# Reading a nanobody interface on a DUF1569 domain-containing protein, one mutation at a time

The target is a DUF1569 domain-containing protein from Chitinophagaceae, and the binder is a nanobody. Residues are numbered sequentially along each chain.

Target sequence: MDNLFEPTTADVVISRLEKIQLTTQPRWGKMNAAQMMAHCQATFEVFFGEKRLKRGLPAILFGKMAKKKLFINKPWPKNLPTAREFKIADQRDMLQEKAKLVSLIKRFSTEGYMITETIHPFFGKMSSQEWAMFAYKHLDHHLTQFGA

Starting nanobody sequence: EVQLLESGGGLVQAGDSLRLSCAASGRTSDIYEVGWFRQAPGKEREFVAAIQWRGGYTYYADSVKGRFTISRDNAKNTVYLQMNSLKPEDTAIYYCAAQTPKVVGYYPDEESYAYWGQGTQVTVSS

Computed backbone of the complex, before any changes:
């Protein structure tokens, strides 16, 4: 299973991001490319504690999904529900959002291992290795969404 | 190993301000985040505020947002909770607590805090 602690995996994900153009259309969903890139930042912001999730949100969106289903070696279902905190509906600058996302991916790949275990509001205990796999799967899902 | 010592509690009137301190010692380089919790008589202990040790990011419970400010003095390894516009509902024992990178919580739950102080009493009379 690919994970973002592997430098080659992080480089491939960044290369895929660079292929997405301002005009690239999603294969599904309502986000444009800039909004998708902003949306993907949230995973890393949560991991580093820079964005907090409130309890009480329906865990069916992600948290009631069995944690093991997130790590199967198959694509995630299209149009997965998104928690309100992660929805992006405003206008976004793609170059700015891409640069922010690339910076977060690089920071996670080099610094993320320093956190050994986390307590996720939806999935419970998650190791940093599980975060590295989840972050890859999440990015892969949205990159695939945009034909990348 | 991290040791935490709270101070600054006391008896005050509604509307007054009070500043709590949490002095950290021991392996303070291991601290990821320091938080304040409080426990009122007959109630469960609840989250108040937290600050990341390195990045300085802060988070507040809704009940104290706008009235309480958490801060850190890097030179003294001390975290402060400035409590303004105090209400009788703020009466509680206030505890500081620390997370390390071994376990980091993304909800402000007690489970992710490995080290705890003894607590300091805050009493707000009407």
């Amino acid at each position: 299973m690919d994970n973002l602690f592997e430098p080659t995996t992080a480089d491939v994900v960044i290369s895929r991001l660079e292929k997405i153009q301002l005009t690239t259309q999603p294969r599904w969903g309502k986000m444009n490319a800039a909004q998708m890139m902003a949306h993907c930042q949230a995973t890393f912001e949560v991991f580093f504690g820079e964005k907090r999730l409130k309890r009480g949100l329906p865990a069916i969106l992600f948290g009631k999904m069995a944690k093991k289903k997130l790590f199967i070696n198959k694509p995630w279902p299209k149009n997965l529900p998104t928690a309100r905190e992660f929805k992006i509906a405003d206008q976004r600058d793609m170059l700015q959002e891409k640069a922010k996302l690339v910076s977060l991916i690089k920071r996670f790949s080099t610094e993320g291992y320093m956190i050994t275990e986390t307590i996720h509001p939806f999935f419970g205990k998650m190791s940093s290795q599980e975060w590295a796999m989840f972050a890859y799967k999440h990015l892969d899902h949205h990159l695939t969404q945009f034909g990348a | 190993e991290v040791q935490l010592l709270e101070s600054g509690g006391g008896l005050v009137q509604a509307g007054d301000s009070l500043r709590l301190s949490c002095a950290a010692s021991g392996r303070t380089s291991d601290i990821y985040e320091v938080g304040w919790f409080r426990q009122a008589p007959g109630k469960e202990r609840e989250f108040v505020a937290a600050i990341q040790w390195r990045g300085g990011y802060t988070y507040y419970a809704d009940s104290v947002k706008g009235r309480f400010t958490i801060s850190r003095d890097n030179a003294k390894n001390t975290v402060y909770l400035q409590m303004n516009s105090l209400k009788p509902e703020d009466t509680a024992i206030y505890y500081c607590a620390a997370q390390t990178p071994k376990v980091v919580g993304y909800y402000p739950d007690e489970e992710s805090y490995a080290y705890w102080g003894q607590g300091t009493q805050v009493t707000v009379s009407s």

Every structure and every outcome below is a computed prediction, and none has been tested by experiment.

## The CDR3 loop

The first mutant carried P101F, in CDR3, the longest of the nanobody's three binding loops. The starting design had no reliably predicted placement on the target, so no contacts could be assigned to P101. The mutant ranked worse than the starting design, which remained the baseline. F101 had no dependable position either, so the contacts cannot explain the drop. A large hydrophobic side chain can only help if it finds a surface to cover, and here none could be identified.

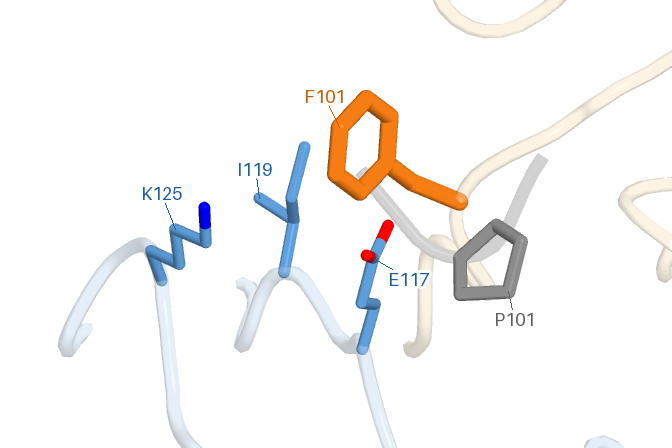
P101F, with the old binder laid onto the new pose, near target residues E117, I119 and K125; the old side chain is gray, the new one orange and the target's residues blue. Throughout, dashed lines are the polar contacts of just the one model drawn; some don't hold up in repeat predictions, and the text doesn't count them.

The second mutant combined Y106F and Y107D, further along the same loop. The first mutation removes only a hydroxyl group; the second replaces a large aromatic ring with a small, negatively charged side chain. Neither tyrosine had a trustworthy contact beforehand. The pair was predicted to diminish binding, and the baseline was unchanged. With no reliable pose before or after, the contacts give no reason, and the two mutations cannot be separated.

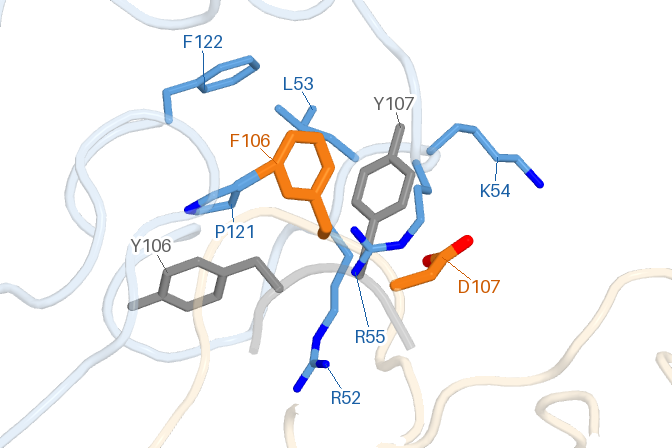
Y106F and Y107D, with the old binder laid onto the new pose, near target residues R52, L53, K54, R55, P121 and F122.

## CDR2 alongside CDR3

The third mutant brought back P101F and added G55R in CDR2, giving a bare glycine position a long, positively charged side chain. Again, neither original residue had a dependable contact. This mutant was far superior by the score and became the new baseline. The nanobody now had a clear predicted placement. F101 lay against the target's M114 and I115, while its backbone hydrogen-bonded to the backbone of T116. R55 rested against the target's R107, although the two carry like charges, so attraction between them cannot be the reason for the gain. The hydrophobic cover from F101 probably contributed, but P101F alone had ranked worse, and G55R was never tried alone. The credit belongs to the pair.

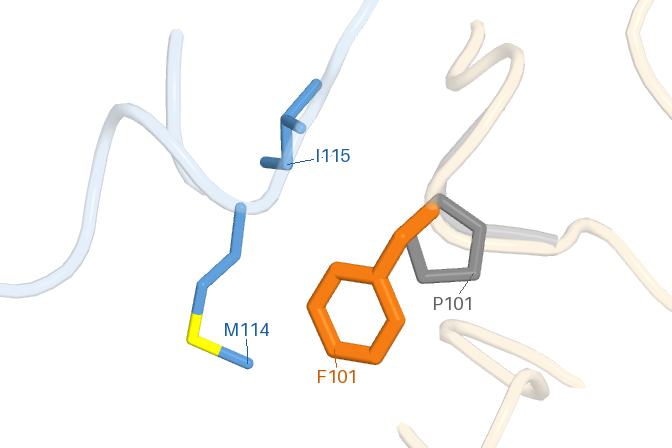
P101F near target residues M114 and I115.

The next mutant joined Y59W in CDR2 to Y106F in CDR3. In the baseline, Y59 touched the target's R52. Y106 sat in a broad pocket formed by V46, F47, G49, T118, I119, H120, P121 and W131, with its side chain hydrogen-bonded to the backbone of F47 and its own backbone bonded to that of I119. The mutant was expected to reduce affinity, so the baseline stood. W59 reached more of the target, touching E50, K51 and R52, but F106 lost its contacts with F47 and G49, along with the hydrogen bond to F47. Losing the hydroxyl may explain the decline, though this mutant alone could not say which mutation was responsible.

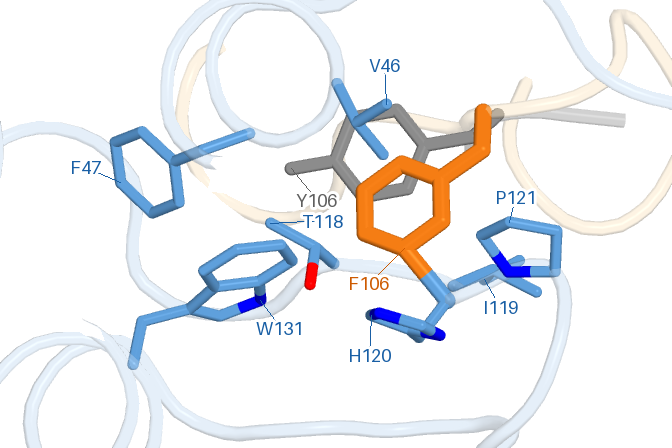
Y106F near target residues V46, F47, T118, I119, H120, P121 and W131.

## The tyrosines at 106 and 107

Y106F was then made alone, starting from the same pocket and the same hydrogen bonds. It ranked lower than the baseline, which was kept. F106 still filled most of the pocket and kept its backbone bond to I119, but the side-chain bond to F47 was gone. The neighboring Y107 also lost its side-chain hydrogen bond to the backbone of the target's R55. The likely lesson is that the ring supplies much of the contact here, while the hydroxyl adds polar bonding that phenylalanine cannot replace.

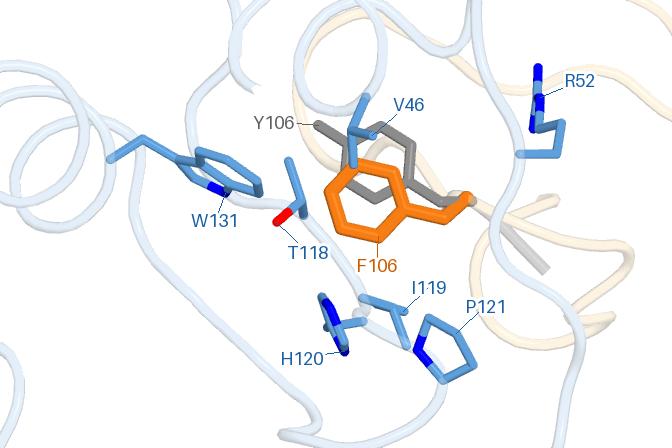
Y106F near target residues V46, R52, T118, I119, H120, P121 and W131.

Y106F was next paired with P108G. P108 had no lasting contact with the target, so this second mutation changed the loop itself: proline is rigid, glycine flexible. The pair ranked far worse, and the baseline did not move. The predicted placement was no longer reliable. The fall was larger than for Y106F alone, but without a dependable pose the contacts do not show why.

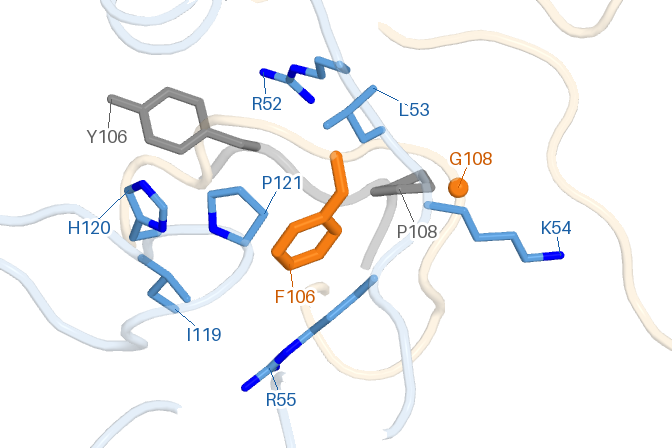
Y106F and P108G near target residues R52, L53, K54, R55, I119, H120 and P121.

Y107H tested the neighboring tyrosine alone. Y107 lay against the target's K54, R55 and P121, and its side chain hydrogen-bonded to the backbone of R55. The mutant was predicted to diminish binding greatly and was set aside. No trustworthy position remained for H107. Histidine has a smaller, more polar ring, which may have been a poor substitute for tyrosine's combination of broad surface and hydroxyl.

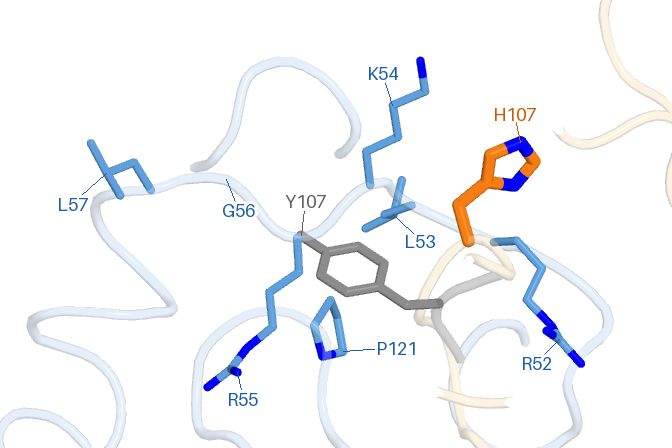
Y107H near target residues R52, L53, K54, R55, G56, L57 and P121.

## CDR1 and its neighbors

The next mutant carried Y32A in CDR1 and F101S in CDR3. Y32 touched the target's I115, and its side chain hydrogen-bonded to the backbone of F48. F101 covered M114 and I115, with its backbone bonded to T116. The double mutant was far inferior by the score, leaving the baseline in place, and its pose could not be trusted. Both mutations remove an aromatic ring from the same hydrophobic area, a plausible cause of the loss, but their separate costs are unknown.

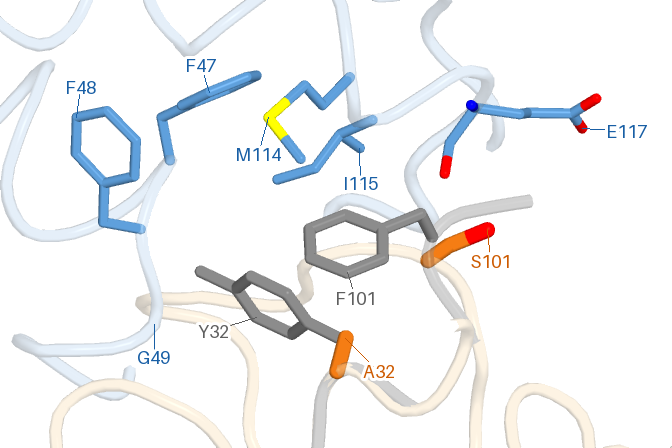
Y32A and F101S, with the variant laid onto the earlier design's pose, near target residues F47, F48, G49, M114, I115 and E117.

E33P in CDR1 was then combined with Y59W in CDR2. E33 formed a salt bridge with the target's R52, which Y59 also touched. The mutant was expected to enhance affinity and became the new baseline. The whole pose shifted. P33 made no lasting contact, and W59 settled against the target's E50. Elsewhere, Y32 gained contact with F48, R54 with M114, and Q52 exchanged a hydrogen bond to the backbone of F48 for one to E50. Y106 left its old pocket, giving up V46 and the bond to F47, and now lay against E50, K51 and R52. The rearranged contacts may outweigh the lost salt bridge, but neither mutation can claim the gain alone.

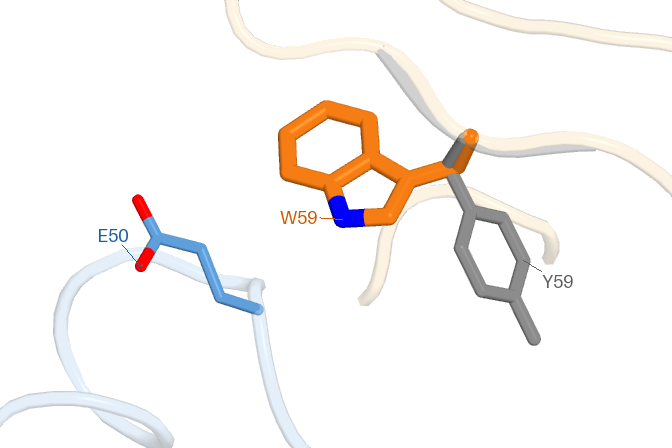
Y59W, with the old binder laid onto the new pose, near target residue E50.

## Glycine 105 and the residues around it

G105I and Y107N came next. In the new baseline, G105 made only slight contact with the target's G49 and I119. Y107 lay against E50, and its backbone hydrogen-bonded to that of G49. The mutant ranked far lower, so the baseline was retained, and neither new residue had a dependable position. Isoleucine may be too bulky for so close an approach, while asparagine offers less surface than tyrosine; the pairing leaves their shares unresolved.

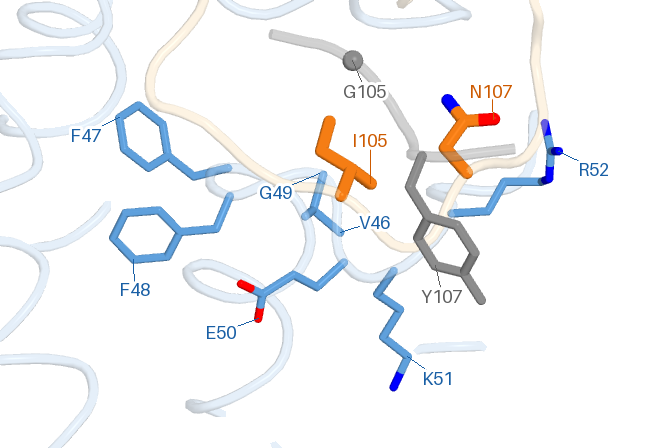
G105I and Y107N, with the variant laid onto the earlier design's pose, near target residues V46, F47, F48, G49, E50, K51 and R52.

Another mutant placed asparagine at the same glycine, combining G105N with Y57H in CDR2. Y57 rested against the target's E50. Binding was predicted to be greatly diminished, and the baseline held. The placement was again unreliable. Added bulk at 105 is a possible cause, but the change at Y57 could also have contributed.

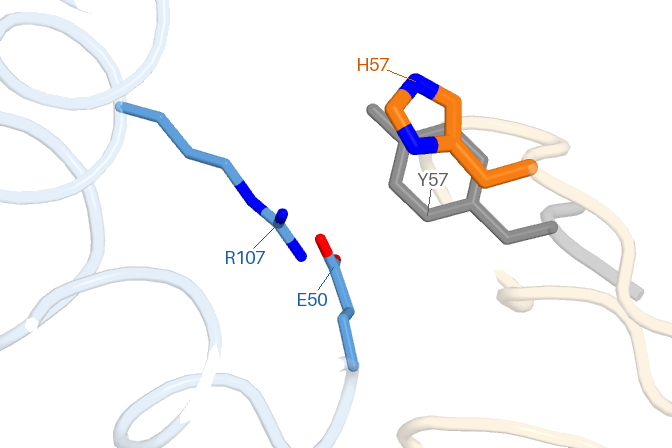
Y57H near target residues E50 and R107.

## Hydrophobic and charged contacts of CDR3

F101I and Y106F were tried together. F101 still covered M114 and I115 and kept its backbone bond to T116, while Y106 lay across E50, K51 and R52. The mutant ranked worse and was not carried forward. I101 kept the backbone bond but lost both hydrophobic contacts; F106 kept all three of its own. R55 gained contact with the target's E111 and Y107 with G49, but Q52 and W59 lost their interactions with E50. Isoleucine's smaller, nonaromatic side chain may cover this patch less well.

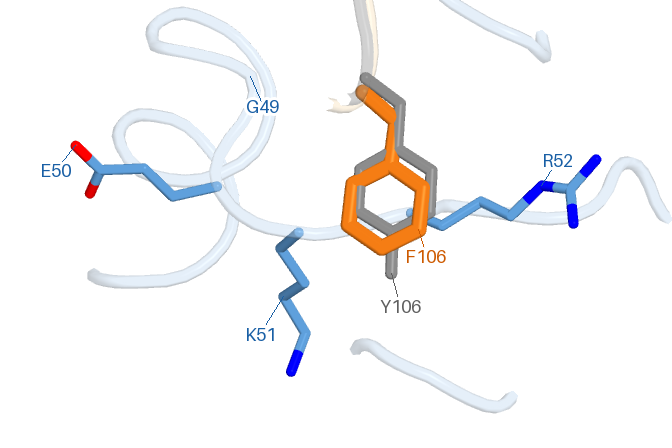
Y106F near target residues G49, E50, K51 and R52.

F101L and Y106G altered the same two positions, with the same starting contacts. This mutant was far inferior by the score, and the baseline stayed. No reliable pose was found. Leucine is still hydrophobic but lacks the aromatic ring, and glycine removes the side chain at 106 altogether. Lost surface is a reasonable explanation for the pair, not a verdict on either mutation.

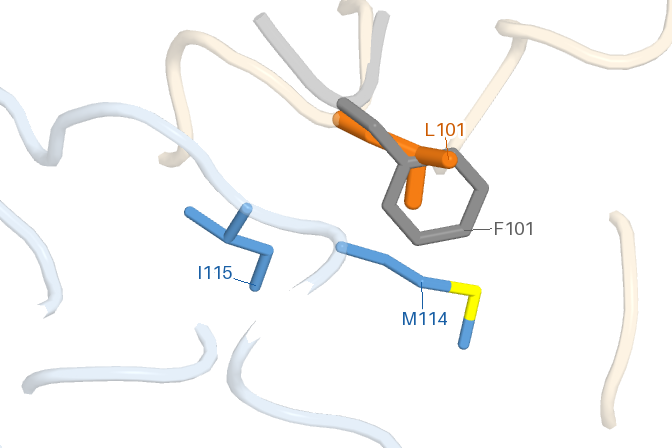
F101L, with the variant laid onto the earlier design's pose, near target residues M114 and I115.

Y57F and Y106D followed. Y57 touched E50, and Y106 covered E50, K51 and R52. The mutant was expected to reduce affinity sharply, so it was not adopted. D106 did form a salt bridge with the target's R52, and F57 still touched E50. However, the pose shifted, and contacts were lost between W59 and E50, V103 and I119, and the backbones of Y107 and G49. One favorable charge pair apparently did not make up for the lost aromatic surface and the wider disruption.

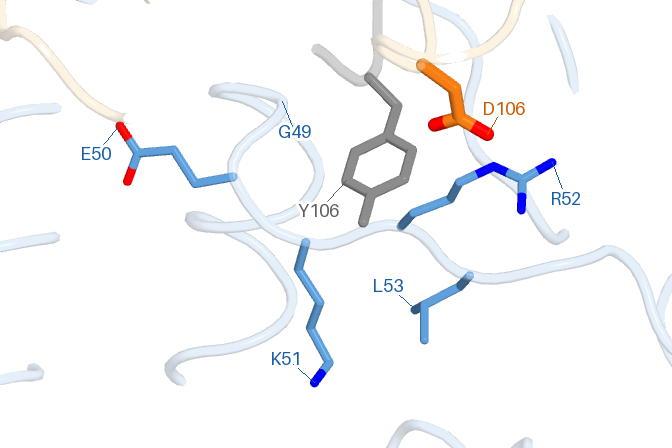
Y106D near target residues G49, E50, K51, R52 and L53.

Y106F was now tested alone in this baseline, where Y106 touched E50, K51 and R52. It was predicted to diminish binding, and tyrosine was kept. F106 touched the same three residues, so the listed contacts do not explain the decline. Losing a polar hydroxyl among charged residues may matter.

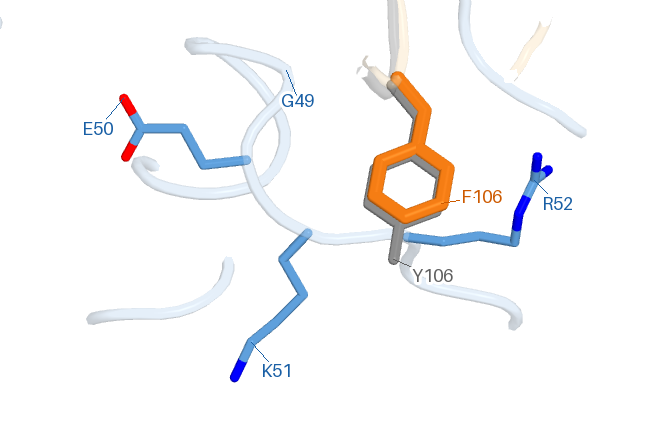
Y106F near target residues G49, E50, K51 and R52.

## The bend at 108 and the loop before it

P108G was also tried alone. P108 still had no lasting contact with the target. The mutant ranked higher and became the new baseline. G108 made no lasting contact either, but the adjacent D109 gained contact with the target's R52, while Y32 lost I115. Glycine's flexibility may have let the loop bring an acidic side chain to a basic one.

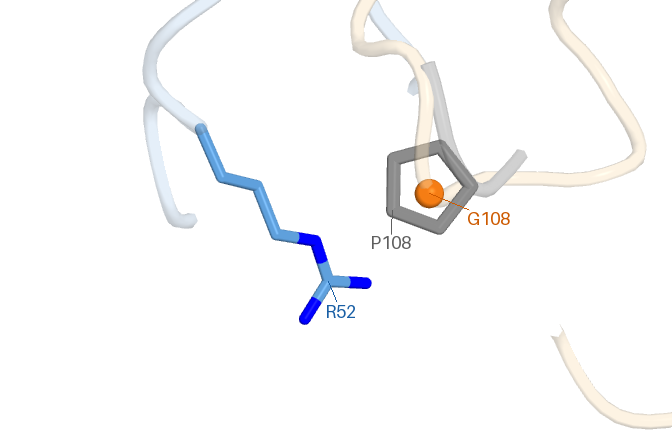
P108G near target residue R52.

G105E and Y107W were then combined. G105 slightly touched G49 and I119; Y107 lay against E50 and kept its backbone bond to G49. The mutant ranked far worse, leaving the baseline as it was, with no dependable position for either residue. Both replacements are larger, and the glutamate adds negative charge near the target's E50, so crowding or repulsion is possible.

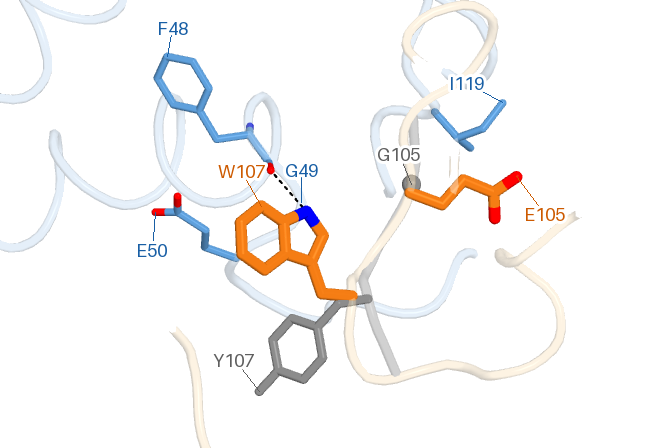
G105E and Y107W near target residues F48, G49, E50 and I119.

## The complete interface

The overall best design carried E33P, G55R, Y59W, P101F and P108G, and ranked far better than the starting design.

Final nanobody sequence: EVQLLESGGGLVQAGDSLRLSCAASGRTSDIYPVGWFRQAPGKEREFVAAIQWRRGYTWYADSVKGRFTISRDNAKNTVYLQMNSLKPEDTAIYYCAAQTFKVVGYYGDEESYAYWGQGTQVTVSS

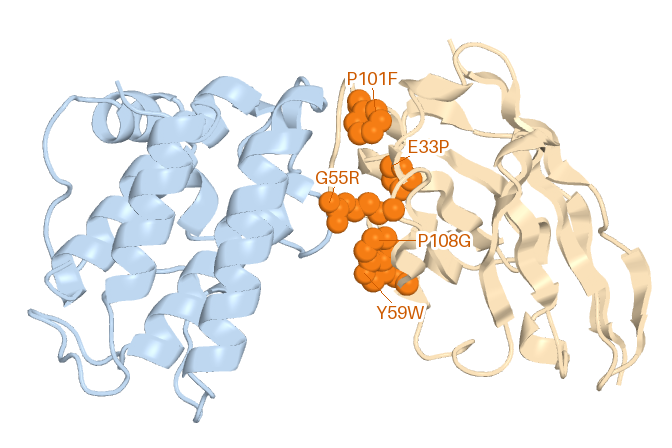
The whole final complex, with the target pale blue, the binder pale orange and the side chains that differ from the start shown as orange spheres.

## What this target wants from a binder

The predictions favor an aromatic side chain at 101, over the target's M114 and I115. Phenylalanine helped only alongside G55R, and serine, isoleucine and leucine all ranked worse, though always with a second mutation. At 106, they favor tyrosine: removing its hydroxyl alone ranked worse in two different poses. Tyrosine also looks best at 107, where histidine alone was very costly and asparagine and tryptophan failed in pairs.

The target's charged stretch, E50 to R52, suits a mixture of aromatic surface and well-placed charge. W59, Y57 and Y106 cover parts of it, while D109 forms a salt bridge with R52. In the final model, R55 similarly pairs with E111, despite sitting near R107. A new charge is not enough by itself, as Y106D suggested.

Glycine is the safer choice at 105, since every larger replacement there ranked far worse, though never alone. At 108, glycine was favored in the later pose but not when paired with Y106F in the earlier one, so its value may depend on context. Keeping Y32 near F48 also seems prudent, although its loss was tested only together with F101S. The combination of P33 and W59 is best kept together until each has been examined separately.